Questions and answers on a minibinder for a bacterial DUF433 domain-containing protein

What stands out on this target's binding site? One feature is an arginine in a loop, positively charged and within reach of acidic side chains on the binder. The target is a DUF433 domain-containing protein from bacteria, and the binder is a minibinder, a small single-chain protein. No binder described here has been made or tested: the structures and the binding effects alike are computed predictions.

Target sequence: MEQTRTNQADADSNVATKYAYITRQSGVRGGNPIVVGTRIGVHDVIGLLQNGETVDTIVIQSFPGLTRAQVYECLAYYEDNRGEIDLLVARQMSSGETS
Starting binder, the first template: LDYRFKKKTLKEVSESVFNGTRYQIGNSTFVLSEDGKYLRVNDIIYDLSQKSDLDLDDPDGVLLYVRDENGNRYIVQIRKKPIVMIRRLKR

Predicted complex (target, then binder):
């Protein structure tokens, strides 16, 4: 059954219906994608992976509250939303630059 | 938008607040201030308290990307007060 067109449904359907562990929460990490039940951003996880961590080192040491499934879903979210997450990683990585 | 940490001088932040554990990676020394608000990397002092998207009390910890004076980049993880990880980035 096709849903009647609404602006609300189109804007939010991807995150709410596609990912079990990825959400946005007002007041948490600026509203950016996080792992549900945490303040850990998808971009935190992607940044660690891009900088030499593995799924194992993330769940054992860096973020021991995450499961492997949650980390893999961060990767899945990233593949679907590269532009959004690349920007967030770049912003976070630029924080140490000199003026 | 400027996403950089604000930086402080030793006149603004007394050197005595950097009296905790010192971590050494290569030629760079890392020290968190006793109140957790400042991270010193050699002579660079990053003010961690001025970014609204950092919660220094987050039990999951916070990730910081910082540089030394030679431009080498590092990930520093702080979980509450202690630094729990520092890794030098490859570029």
């Amino acid at each position: 059954m096709e849903q009647t067109r609404t602006n609300q449904a189109d804007a939010d359907s991807n995150v709410a219906t596609k990912y079990a562990y990825i959400t946005r929460q007002s007041g948490v990490r600026g509203g950016n994608p996080i792992v549900v039940g945490t303040r850990i951003g998808v971009h935190d996880v992607i940044g660690l992976l891009q900088n030499g961590e593995t799924v194992d080192t993330i769940v054992i040491q860096s973020f021991p509250g995450l499961t492997r499934a949650q980390v893999y879903e961060c990767l899945a979210y990233y593949e679907d939303n590269r532009g959004e997450i690349d920007l967030l990683v770049a912003r976070q990585m630029s924080s140490g630059e000199t003026s | 938008l400027d996403y950089r940490f604000k930086k402080k001088t030793l006149k603004e932040v007394s050197e005595s607040v950097f009296n905790g554990t010192r971590y050494q990676i290569g030629n760079s020394t890392f020290v968190l201030s006793e109140d957790g608000k400042y991270l010193r990397v050699n002579d660079i002092i990053y003010d961690l308290s001025q970014k609204s998207d950092l919660d220094l009390d987050d039990p999951d910890g916070v990730l910081l990307y910082v540089r030394d004076e030679n431009g080498n980049r590092y990930i520093v993880q702080i979980r509450k007060k202690p630094i729990v990880m520092i890794r030098r980035l490859k570029r």

Where does the starting template touch the target? The arginine is the target's Arg39, and the binder's Asp55 and Asp58 both form salt bridges with it. Nearby, the target's Ile40, Phe63, Pro64 and Leu66 offer a greasier surface. The target's tail, from Arg91 to Ser99, meets the binder's first loop (Tyr3, Arg4, Phe5, Lys7) and the strand residues Tyr46, Tyr65 and Arg67. The target's helix residues Asp44, Leu48 and Asn51 lie against the binder's Leu63 and Ile75. Each mutant below is compared with the template of the moment, which changes only when a mutant is predicted to bind better.

Should I prioritize Tyr3 to Phe with Arg79 to Glu when choosing which binders to make?
Result: No, deprioritize it; predicted binding falls by a large margin, and the template stays as it was. In the template, Tyr3 hydrogen-bonds to the target's Arg91 and stacks against it, while the side chain of Arg79 hydrogen-bonds to the backbone of the target's Ser62. Phenylalanine lacks the hydroxyl group that tyrosine has, and glutamate replaces a positive charge with a negative one, so both polar contacts are probably compromised. The model settles on no reliable placement for this mutant, so the two effects cannot be separated.

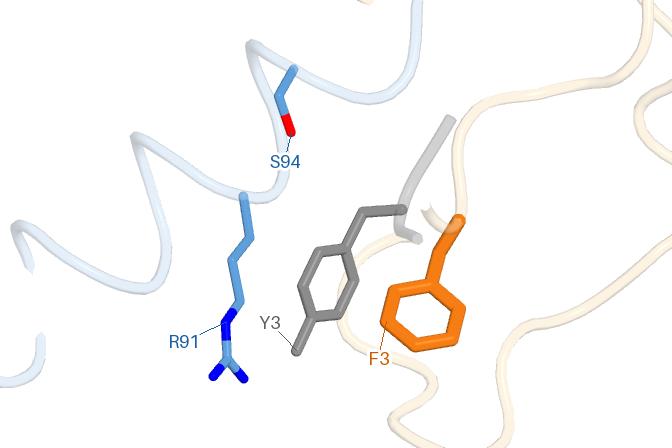
Close-up of the binder's Tyr3 to Phe near the target's Arg91 and Ser94, with the old side chain in gray, the new one in orange and the target's residues in blue. In every panel, a dashed line is a polar contact in that particular model; a bond that most other predictions lack is treated as absent in the text.

Is the mutant with Arg4 to Ser, Asp60 to Gly and Ile75 to Pro something I'd regret ordering, binding-wise?
Result: Probably; binding is predicted to get much worse, and the template is kept. Arg4 lies along the target's Ser95, Glu97 and Ser99 and hydrogen-bonds to the backbone of Thr98. Asp60 rests on the target's Ile40, and Ile75, in a strand, covers Leu48 and Asn51. Serine is too short to replace arginine's reach and carries no charge to set against Glu97, which is one likely reason. Proline also fits poorly within a strand. With three mutations at once and no dependable model of the result, the blame stays shared.

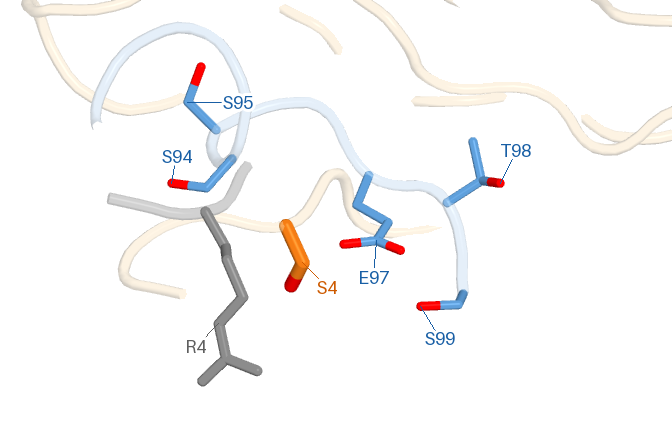
Close-up of the binder's Arg4 to Ser, with the target's Ser94, Ser95, Glu97, Thr98 and Ser99.

Were the binder to carry Leu63 to Ile, Val66 to Ala and Arg87 to Lys, how would it fare against the target relative to the template?
Result: Likely far worse than the template, which remains in place. Leu63 sits in a strand and fills a greasy spot formed by the target's Asp44, Leu48 and Phe63. Its neighbor Val66 only grazes Gly96. Arg87 pairs with the target's Glu53 and hydrogen-bonds to the backbone of Asn51. All three mutations are mild on paper: isoleucine is as greasy as leucine, and lysine keeps arginine's positive charge. The contacts therefore do not explain so large a predicted drop, and the mutant's own pose is too uncertain to help.

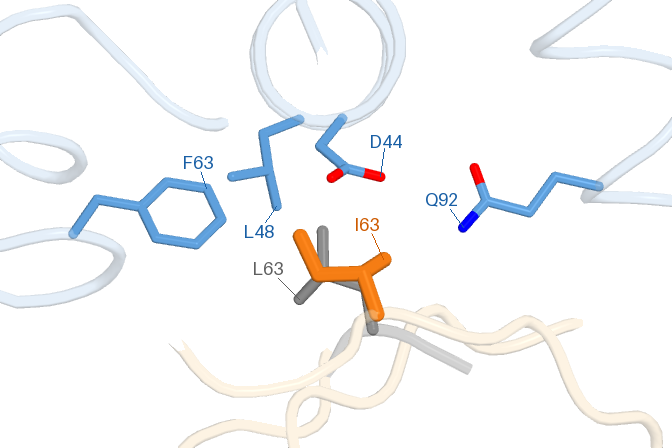
Close-up of the binder's Leu63 to Ile, with the target's Asp44, Leu48, Phe63 and Gln92.

Would the variant with Asp53 to Glu, Asp55 to Met and Arg67 to His bind the target better or worse than the template?
Result: Worse than the template, by a wide predicted margin, so nothing is carried forward. Asp53 has only a glancing contact with the target's Arg29. Asp55 forms a salt bridge with Arg39, and Arg67, in a strand, pairs with Glu97 and lies over Gly96. Methionine has no charge to offer Arg39, and histidine is shorter than arginine and usually less charged, so weakened charge pairing is a fair inference. Asp53 to Glu keeps its charge, but its share in the loss cannot be read, because no trustworthy pose emerges.

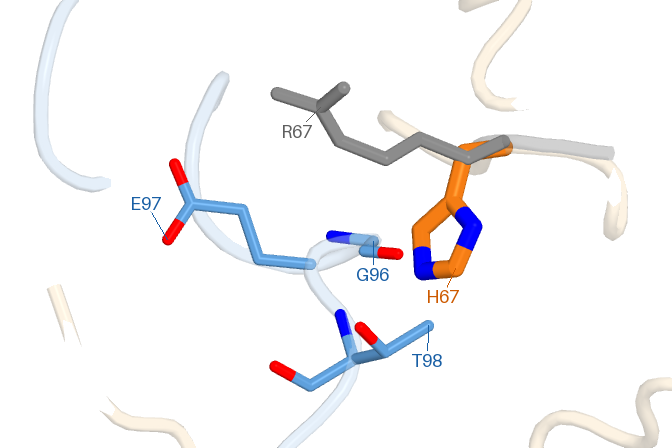
Close-up of the binder's Arg67 to His, the variant laid onto the earlier design's pose, with the target's Gly96, Glu97 and Thr98.

Is the combination of Asp58 to Gly, Ile75 to Gly and Leu89 to Ala deleterious to binding of the target?
Result: Yes, deleterious, and strongly so by prediction; the template does not change. Asp58 forms a salt bridge with the target's Arg39, Ile75 packs against Leu48 and Asn51, and Leu89, in a loop, also leans on Asn51. All three side chains are cut back. At position 75 glycine leaves nothing to cover the target's Leu48, which probably contributes. The modelled complex is not well defined, and no mutation is tested alone.

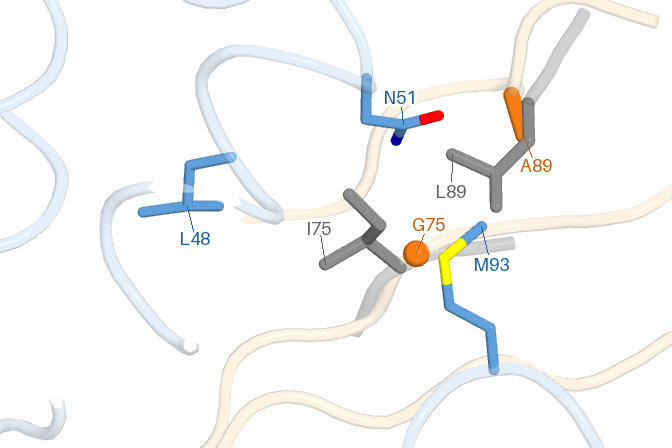
Close-up of the binder's Ile75 to Gly and Leu89 to Ala, with the target's Leu48, Asn51 and Met93.

If the binder carried Asp2 to Ser and Arg4 to His, would its binding to the target get stronger?
Result: No, it would be expected to weaken, and the template stands. Position 2 has no lasting contact with the target before or after the mutation. Position 4 changes visibly: arginine spans Ser95, Glu97 and Ser99 and hydrogen-bonds to the backbone of Thr98, whereas histidine keeps only its contact with Glu97. The smaller side chain probably cannot cover the same stretch of the target's tail.

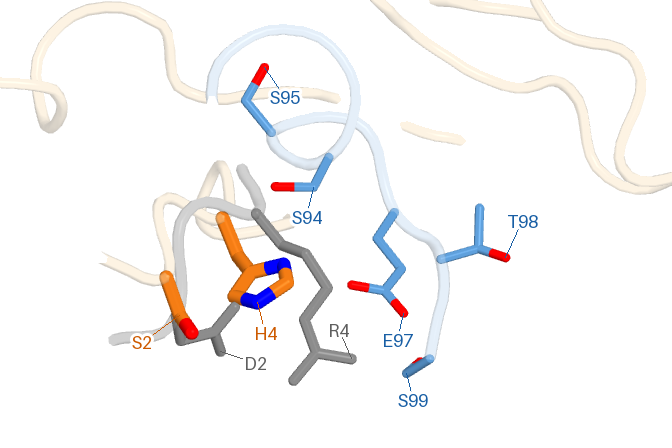
Close-up of the binder's Arg4 to His and Asp2 to Ser, with the target's Ser94, Ser95, Glu97, Thr98 and Ser99.

Should I prioritize Tyr3 to Trp with Tyr65 to Glu when choosing which binders to make?
Result: No, deprioritize it; binding is predicted to fall sharply, and the template is retained. Tyr3 contacts the target's Arg91. Tyr65, in a strand, lays its side chain on Gln92 and Met93, while its backbone hydrogen-bonds to Ser95 and Gly96. Tryptophan is still aromatic, but glutamate puts a charge where a ring had covered Met93, a poor exchange beside a greasy side chain. That is the likelier source of trouble, though the two mutations are never separated and the new pose is unclear.

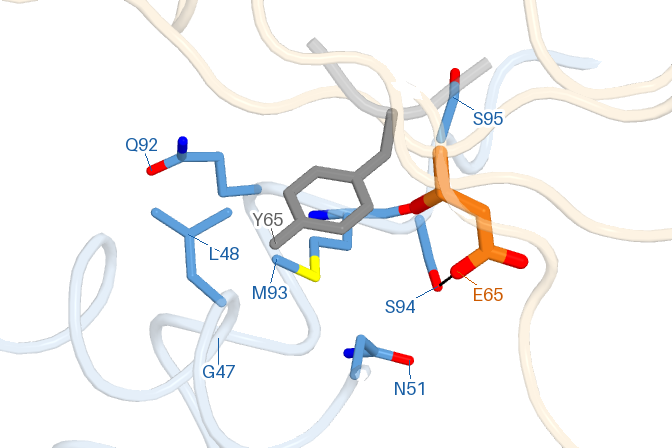
Close-up of the binder's Tyr65 to Glu, with the target's Gly47, Leu48, Asn51, Gln92, Met93, Ser94 and Ser95.

Is the mutant with Tyr46 to Leu and Asp55 to Met something I'd regret ordering, binding-wise?
Result: Probably; predicted binding gets much worse, and the template holds. Tyr46 reaches from a strand to the target's Gly96, resting on it and hydrogen-bonding to its backbone. Asp55 pairs with Arg39. Leucine cannot form tyrosine's side-chain hydrogen bond, and methionine cannot form aspartate's salt bridge. Losing both polar contacts is a plausible reason, but the model gives no firm view of what replaces them.

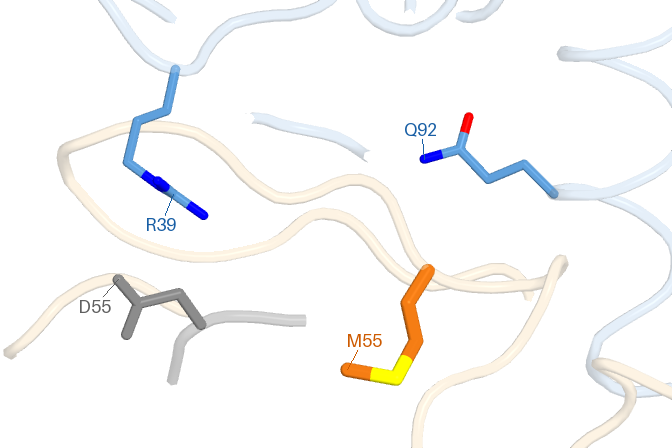
Close-up of the binder's Asp55 to Met, the variant laid onto the earlier design's pose, with the target's Arg39 and Gln92.

Were the binder to carry Tyr3 to Glu, Tyr46 to Thr and Arg79 to Asn, how would it fare against the target relative to the template?
Result: Likely far worse than the template, which is kept. The template's Tyr3 contacts Arg91, Tyr46 contacts Gly96, and Arg79 hydrogen-bonds to the backbone of Ser62. In the mutant the binder shifts on the target, and none of the three new side chains holds a stable contact. Arg4 also loses its contacts with Glu97, Thr98 and Ser99. Giving up two aromatic rings probably loosens the binder's hold on the target's tail, but the shift blurs any finer explanation.

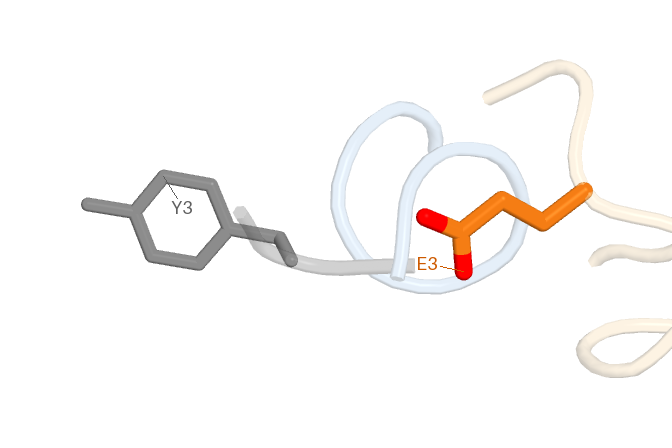
Close-up of the binder's Tyr3 to Glu, the old binder laid onto the new pose, with no target residue close enough to be drawn.

Would the variant with Leu63 to Glu and Arg79 to Ile bind the target better or worse than the template?
Result: Worse than the template, with a large predicted loss, so the template is unchanged. Leu63 nestles against the target's Asp44, Leu48 and Phe63, and Arg79 hydrogen-bonds to the backbone of Ser62. Glutamate brings a negative charge to a greasy spot that also holds the acidic Asp44, which is likely unfavorable. Isoleucine cannot make arginine's hydrogen bond. No reliable pose shows which change matters more.

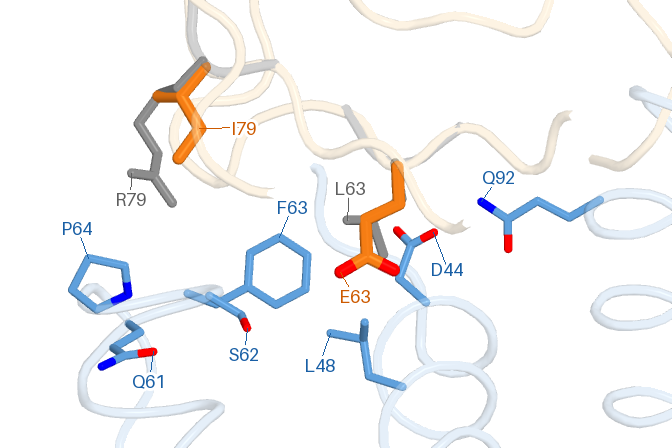
Close-up of the binder's Leu63 to Glu and Arg79 to Ile, the variant laid onto the earlier design's pose, with the target's Asp44, Leu48, Gln61, Ser62, Phe63, Pro64 and Gln92.

Is the combination of Leu1 to Gln, Asp2 to Ser and Leu89 to Asn deleterious to binding of the target?
Result: No; it is predicted to be advantageous, and all three mutations enter the new template. Positions 1 and 2 have no steady contact with the target in either version. At position 89, leucine's packing on Asn51 gives way to a light brush with Asn51 and Met93. The gains appear elsewhere: Arg4 forms a salt bridge with Glu97, Met85 settles on Gln61, and Arg87 hydrogen-bonds to Ser62. Against that, Asp55 loses its salt bridge with Arg39. The mutated residues' own contacts do not account for the improvement.

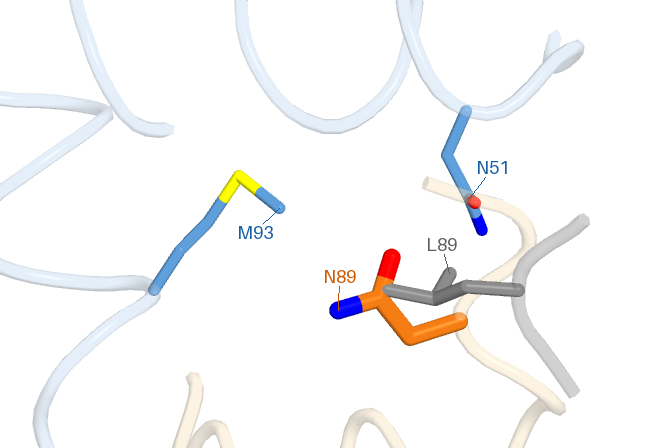
Close-up of the binder's Leu89 to Asn, with the target's Asn51 and Met93.

If the binder carried Lys7 to Arg and Asp60 to Tyr, would its binding to the target get stronger?
Result: Yes, it would be expected to get stronger, and both mutations join the template. Lys7 had only skimmed Gly96, Glu97 and Thr98; arginine hydrogen-bonds to the backbone of Gly96 and packs on Thr98. Asp60 had touched Thr38 and Ile40 and hydrogen-bonded to the backbone of Arg39. Tyrosine keeps the contact with Thr38 and Ile40 and extends over Phe63, Gly65 and Leu66. A broad aromatic side chain plausibly suits this greasy patch better than a small charged one. Asp58 loses its salt bridge with Arg39, while Asp55 now packs on that arginine. The two mutations share the credit.

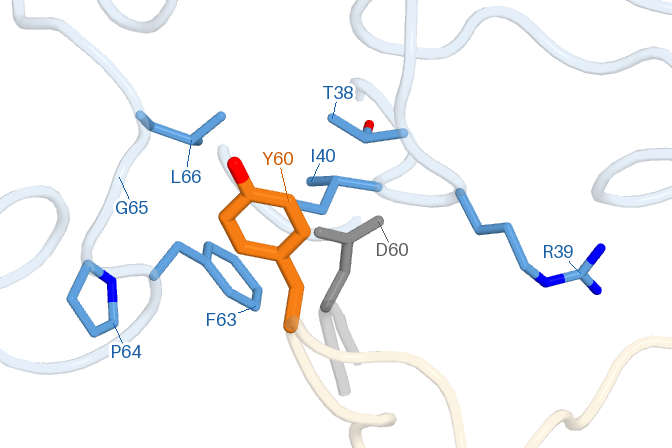
Close-up of the binder's Asp60 to Tyr, with the target's Thr38, Arg39, Ile40, Phe63, Pro64, Gly65 and Leu66.

Should I prioritize Lys81 to Gly with Lys90 to Arg when choosing which binders to make?
Result: Yes, prioritize it; predicted binding rises, and the template takes up both mutations. Position 81 does not steadily touch the target in either form. Position 90 hydrogen-bonds to Asn51 through its backbone, and that contact survives the mutation, as does the positive charge. The one listed gain is at Arg79, which now packs on the target's Pro64. These contacts give only a thin explanation for the improvement.

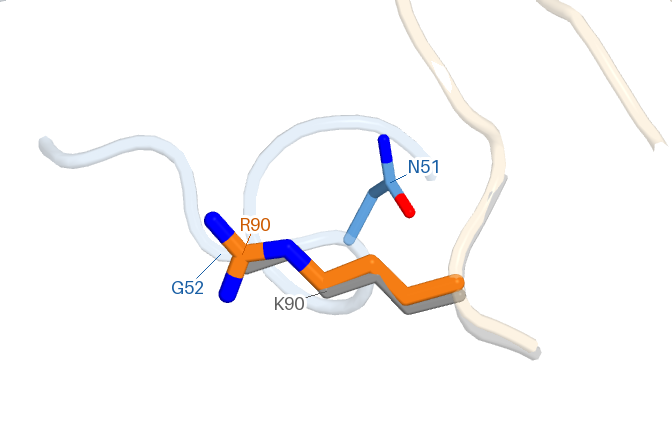
Close-up of the binder's Lys90 to Arg, with the target's Asn51 and Gly52.

Is the mutant with Tyr60 to Thr and Tyr65 to Leu something I'd regret ordering, binding-wise?
Result: Probably; binding is predicted to get much worse, and the template is left alone. Tyr60 spreads over Thr38, Ile40, Phe63, Gly65 and Leu66, and Tyr65 covers Gln92 and Met93. Threonine is far smaller than tyrosine, and leucine, though greasy, has no ring. Lost aromatic coverage at two places is the simplest inference. The mutant has no well-defined pose, so the cost of each change is unknown.

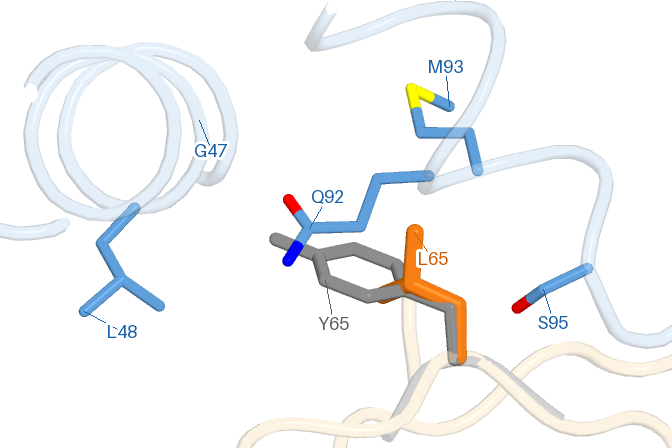
Close-up of the binder's Tyr65 to Leu, the variant laid onto the earlier design's pose, with the target's Gly47, Leu48, Gln92, Met93 and Ser95.

Were the binder to carry Tyr46 to Glu and Leu63 to Val, how would it fare against the target relative to the template?
Result: Likely far worse than the template, which carries on unchanged. Tyr46 packs on Gly96 and hydrogen-bonds to its backbone, and Leu63 fills the space by Asp44, Leu48 and Phe63. Glutamate removes the ring at position 46 and adds a negative charge not far from the target's Glu97, which probably hurts. Valine stays greasy but is smaller than leucine. Again the pose is unsettled and the two effects are tangled.

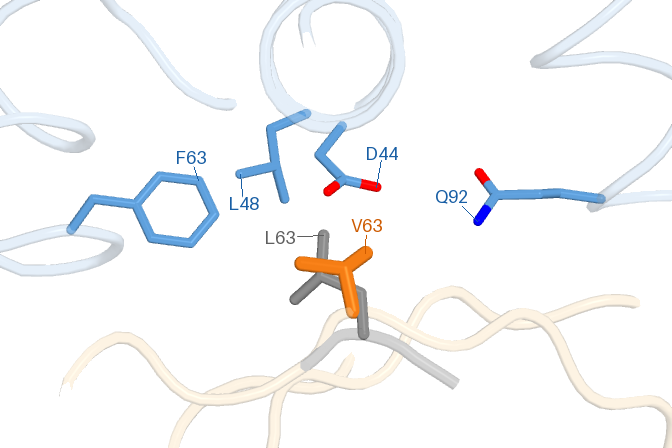
Close-up of the binder's Leu63 to Val, with the target's Asp44, Leu48, Phe63 and Gln92.

Would the variant with Arg4 to Phe, Leu63 to Ile and Met85 to Ile bind the target better or worse than the template?
Result: Worse than the template, by a large predicted margin, so none of the three is adopted. Here the contacts can be compared. Ile63 still packs on Asp44, Leu48 and Phe63 and even adds a backbone hydrogen bond to Gln92, and Ile85 still rests on Gln61. Position 4 changes most: arginine's salt bridge with Glu97, its contact with Ser95 and its hydrogen bond to the backbone of Thr98 all go, leaving phenylalanine against Ser94. Tyr46 also loses its hydrogen bond to Gly96. The missing positive charge beside Glu97 is a likely reason, though not an isolated one.

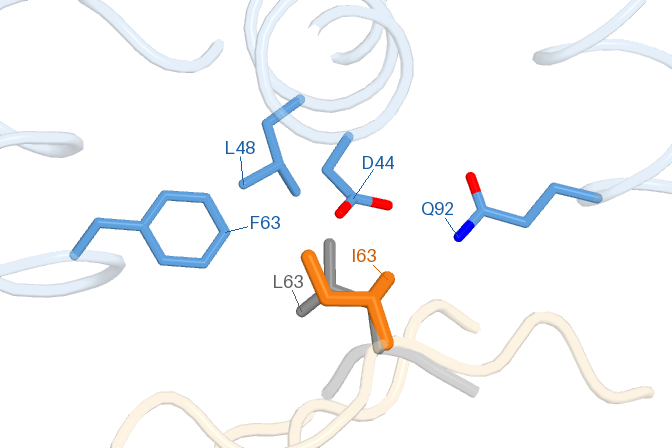
Close-up of the binder's Leu63 to Ile, with the target's Asp44, Leu48, Phe63 and Gln92.

Is the combination of Tyr3 to Phe and Asp53 to Thr deleterious to binding of the target?
Result: Yes, deleterious by prediction, and the template is not replaced. In this template Tyr3 packs on Arg91, and phenylalanine makes only faint contact with Arg91, Ser94 and Ser95. Asp53 forms salt bridges with Arg29 and Arg39 and hydrogen-bonds to the backbone of Arg29, while its own backbone hydrogen-bonds to Arg39. Threonine, which is uncharged, merely brushes Arg29. Asp55 regains a salt bridge with Arg39, and Tyr65 gains a hydrogen bond to Gln92, but these apparently do not make up for the loss of charge at position 53.

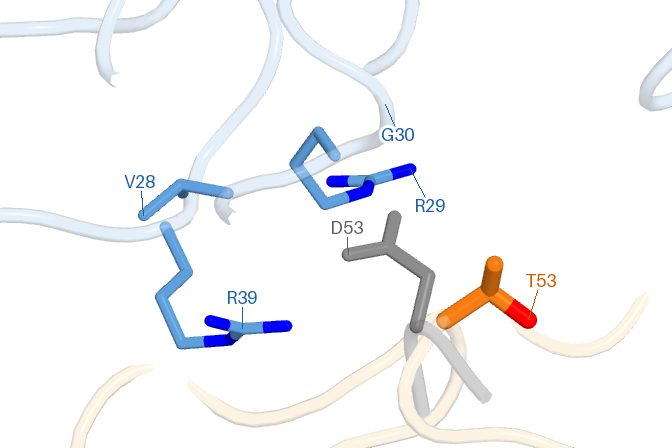
Close-up of the binder's Asp53 to Thr, with the target's Val28, Arg29, Gly30 and Arg39.

Which design ends up as the best? It is the template that already carries Leu1 to Gln, Asp2 to Ser, Lys7 to Arg, Asp60 to Tyr, Lys81 to Gly, Leu89 to Asn and Lys90 to Arg. It is predicted to bind far better than the starting design, and its modelled interface is confident.

Final binder: QSYRFKRKTLKEVSESVFNGTRYQIGNSTFVLSEDGKYLRVNDIIYDLSQKSDLDLDDPYGVLLYVRDENGNRYIVQIRKGPIVMIRRNRR

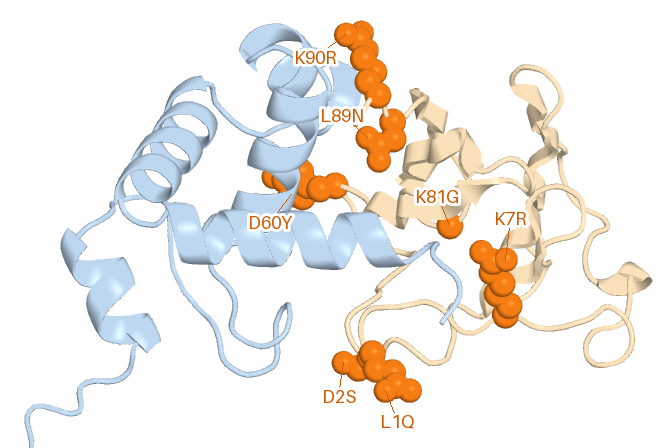
The whole final complex, with the target in pale blue, the binder in pale orange and the side chains that differ from the start as orange spheres.

What does this target want from a binder? Along the target's tail, the predictions favor a long, positively charged side chain at position 4, beside Glu97: serine, histidine and phenylalanine all appear in weaker mutants. Arginine at 67 also pairs with Glu97, and arginine at 7 adds contacts with Gly96 and Thr98. Tyrosines at 3, 46 and 65 are best kept, since every replacement tried there belongs to a mutant that loses predicted binding, although always with other mutations.

Around the target's Arg29 and Arg39, the predictions favor acidic side chains, with Asp53 the best supported in the final design. Asp55 and Asp58 also face Arg39, but their salt bridges come and go even as the design improves, so no single one looks indispensable. Beside them, the greasy patch of Ile40, Phe63 and Leu66 suits a broad aromatic side chain at position 60; glycine and threonine there both go with large losses.

Against the target's helices, leucine at 63 and isoleucine at 75 supply greasy packing. A charge at 63 looks risky, and glycine or proline at 75 is best avoided. The case against isoleucine at 63 is less clear, because it keeps the same packing. Arginine at 79 reaches Gln61, Ser62 and Pro64, and every substitute tried there falls in a much weaker mutant. Positions 1, 2 and 81, which make no steady contact, appear to tolerate change, and position 89 accepts asparagine. Because the mutations came in groups, these remain preferences drawn from predictions, not measured rules.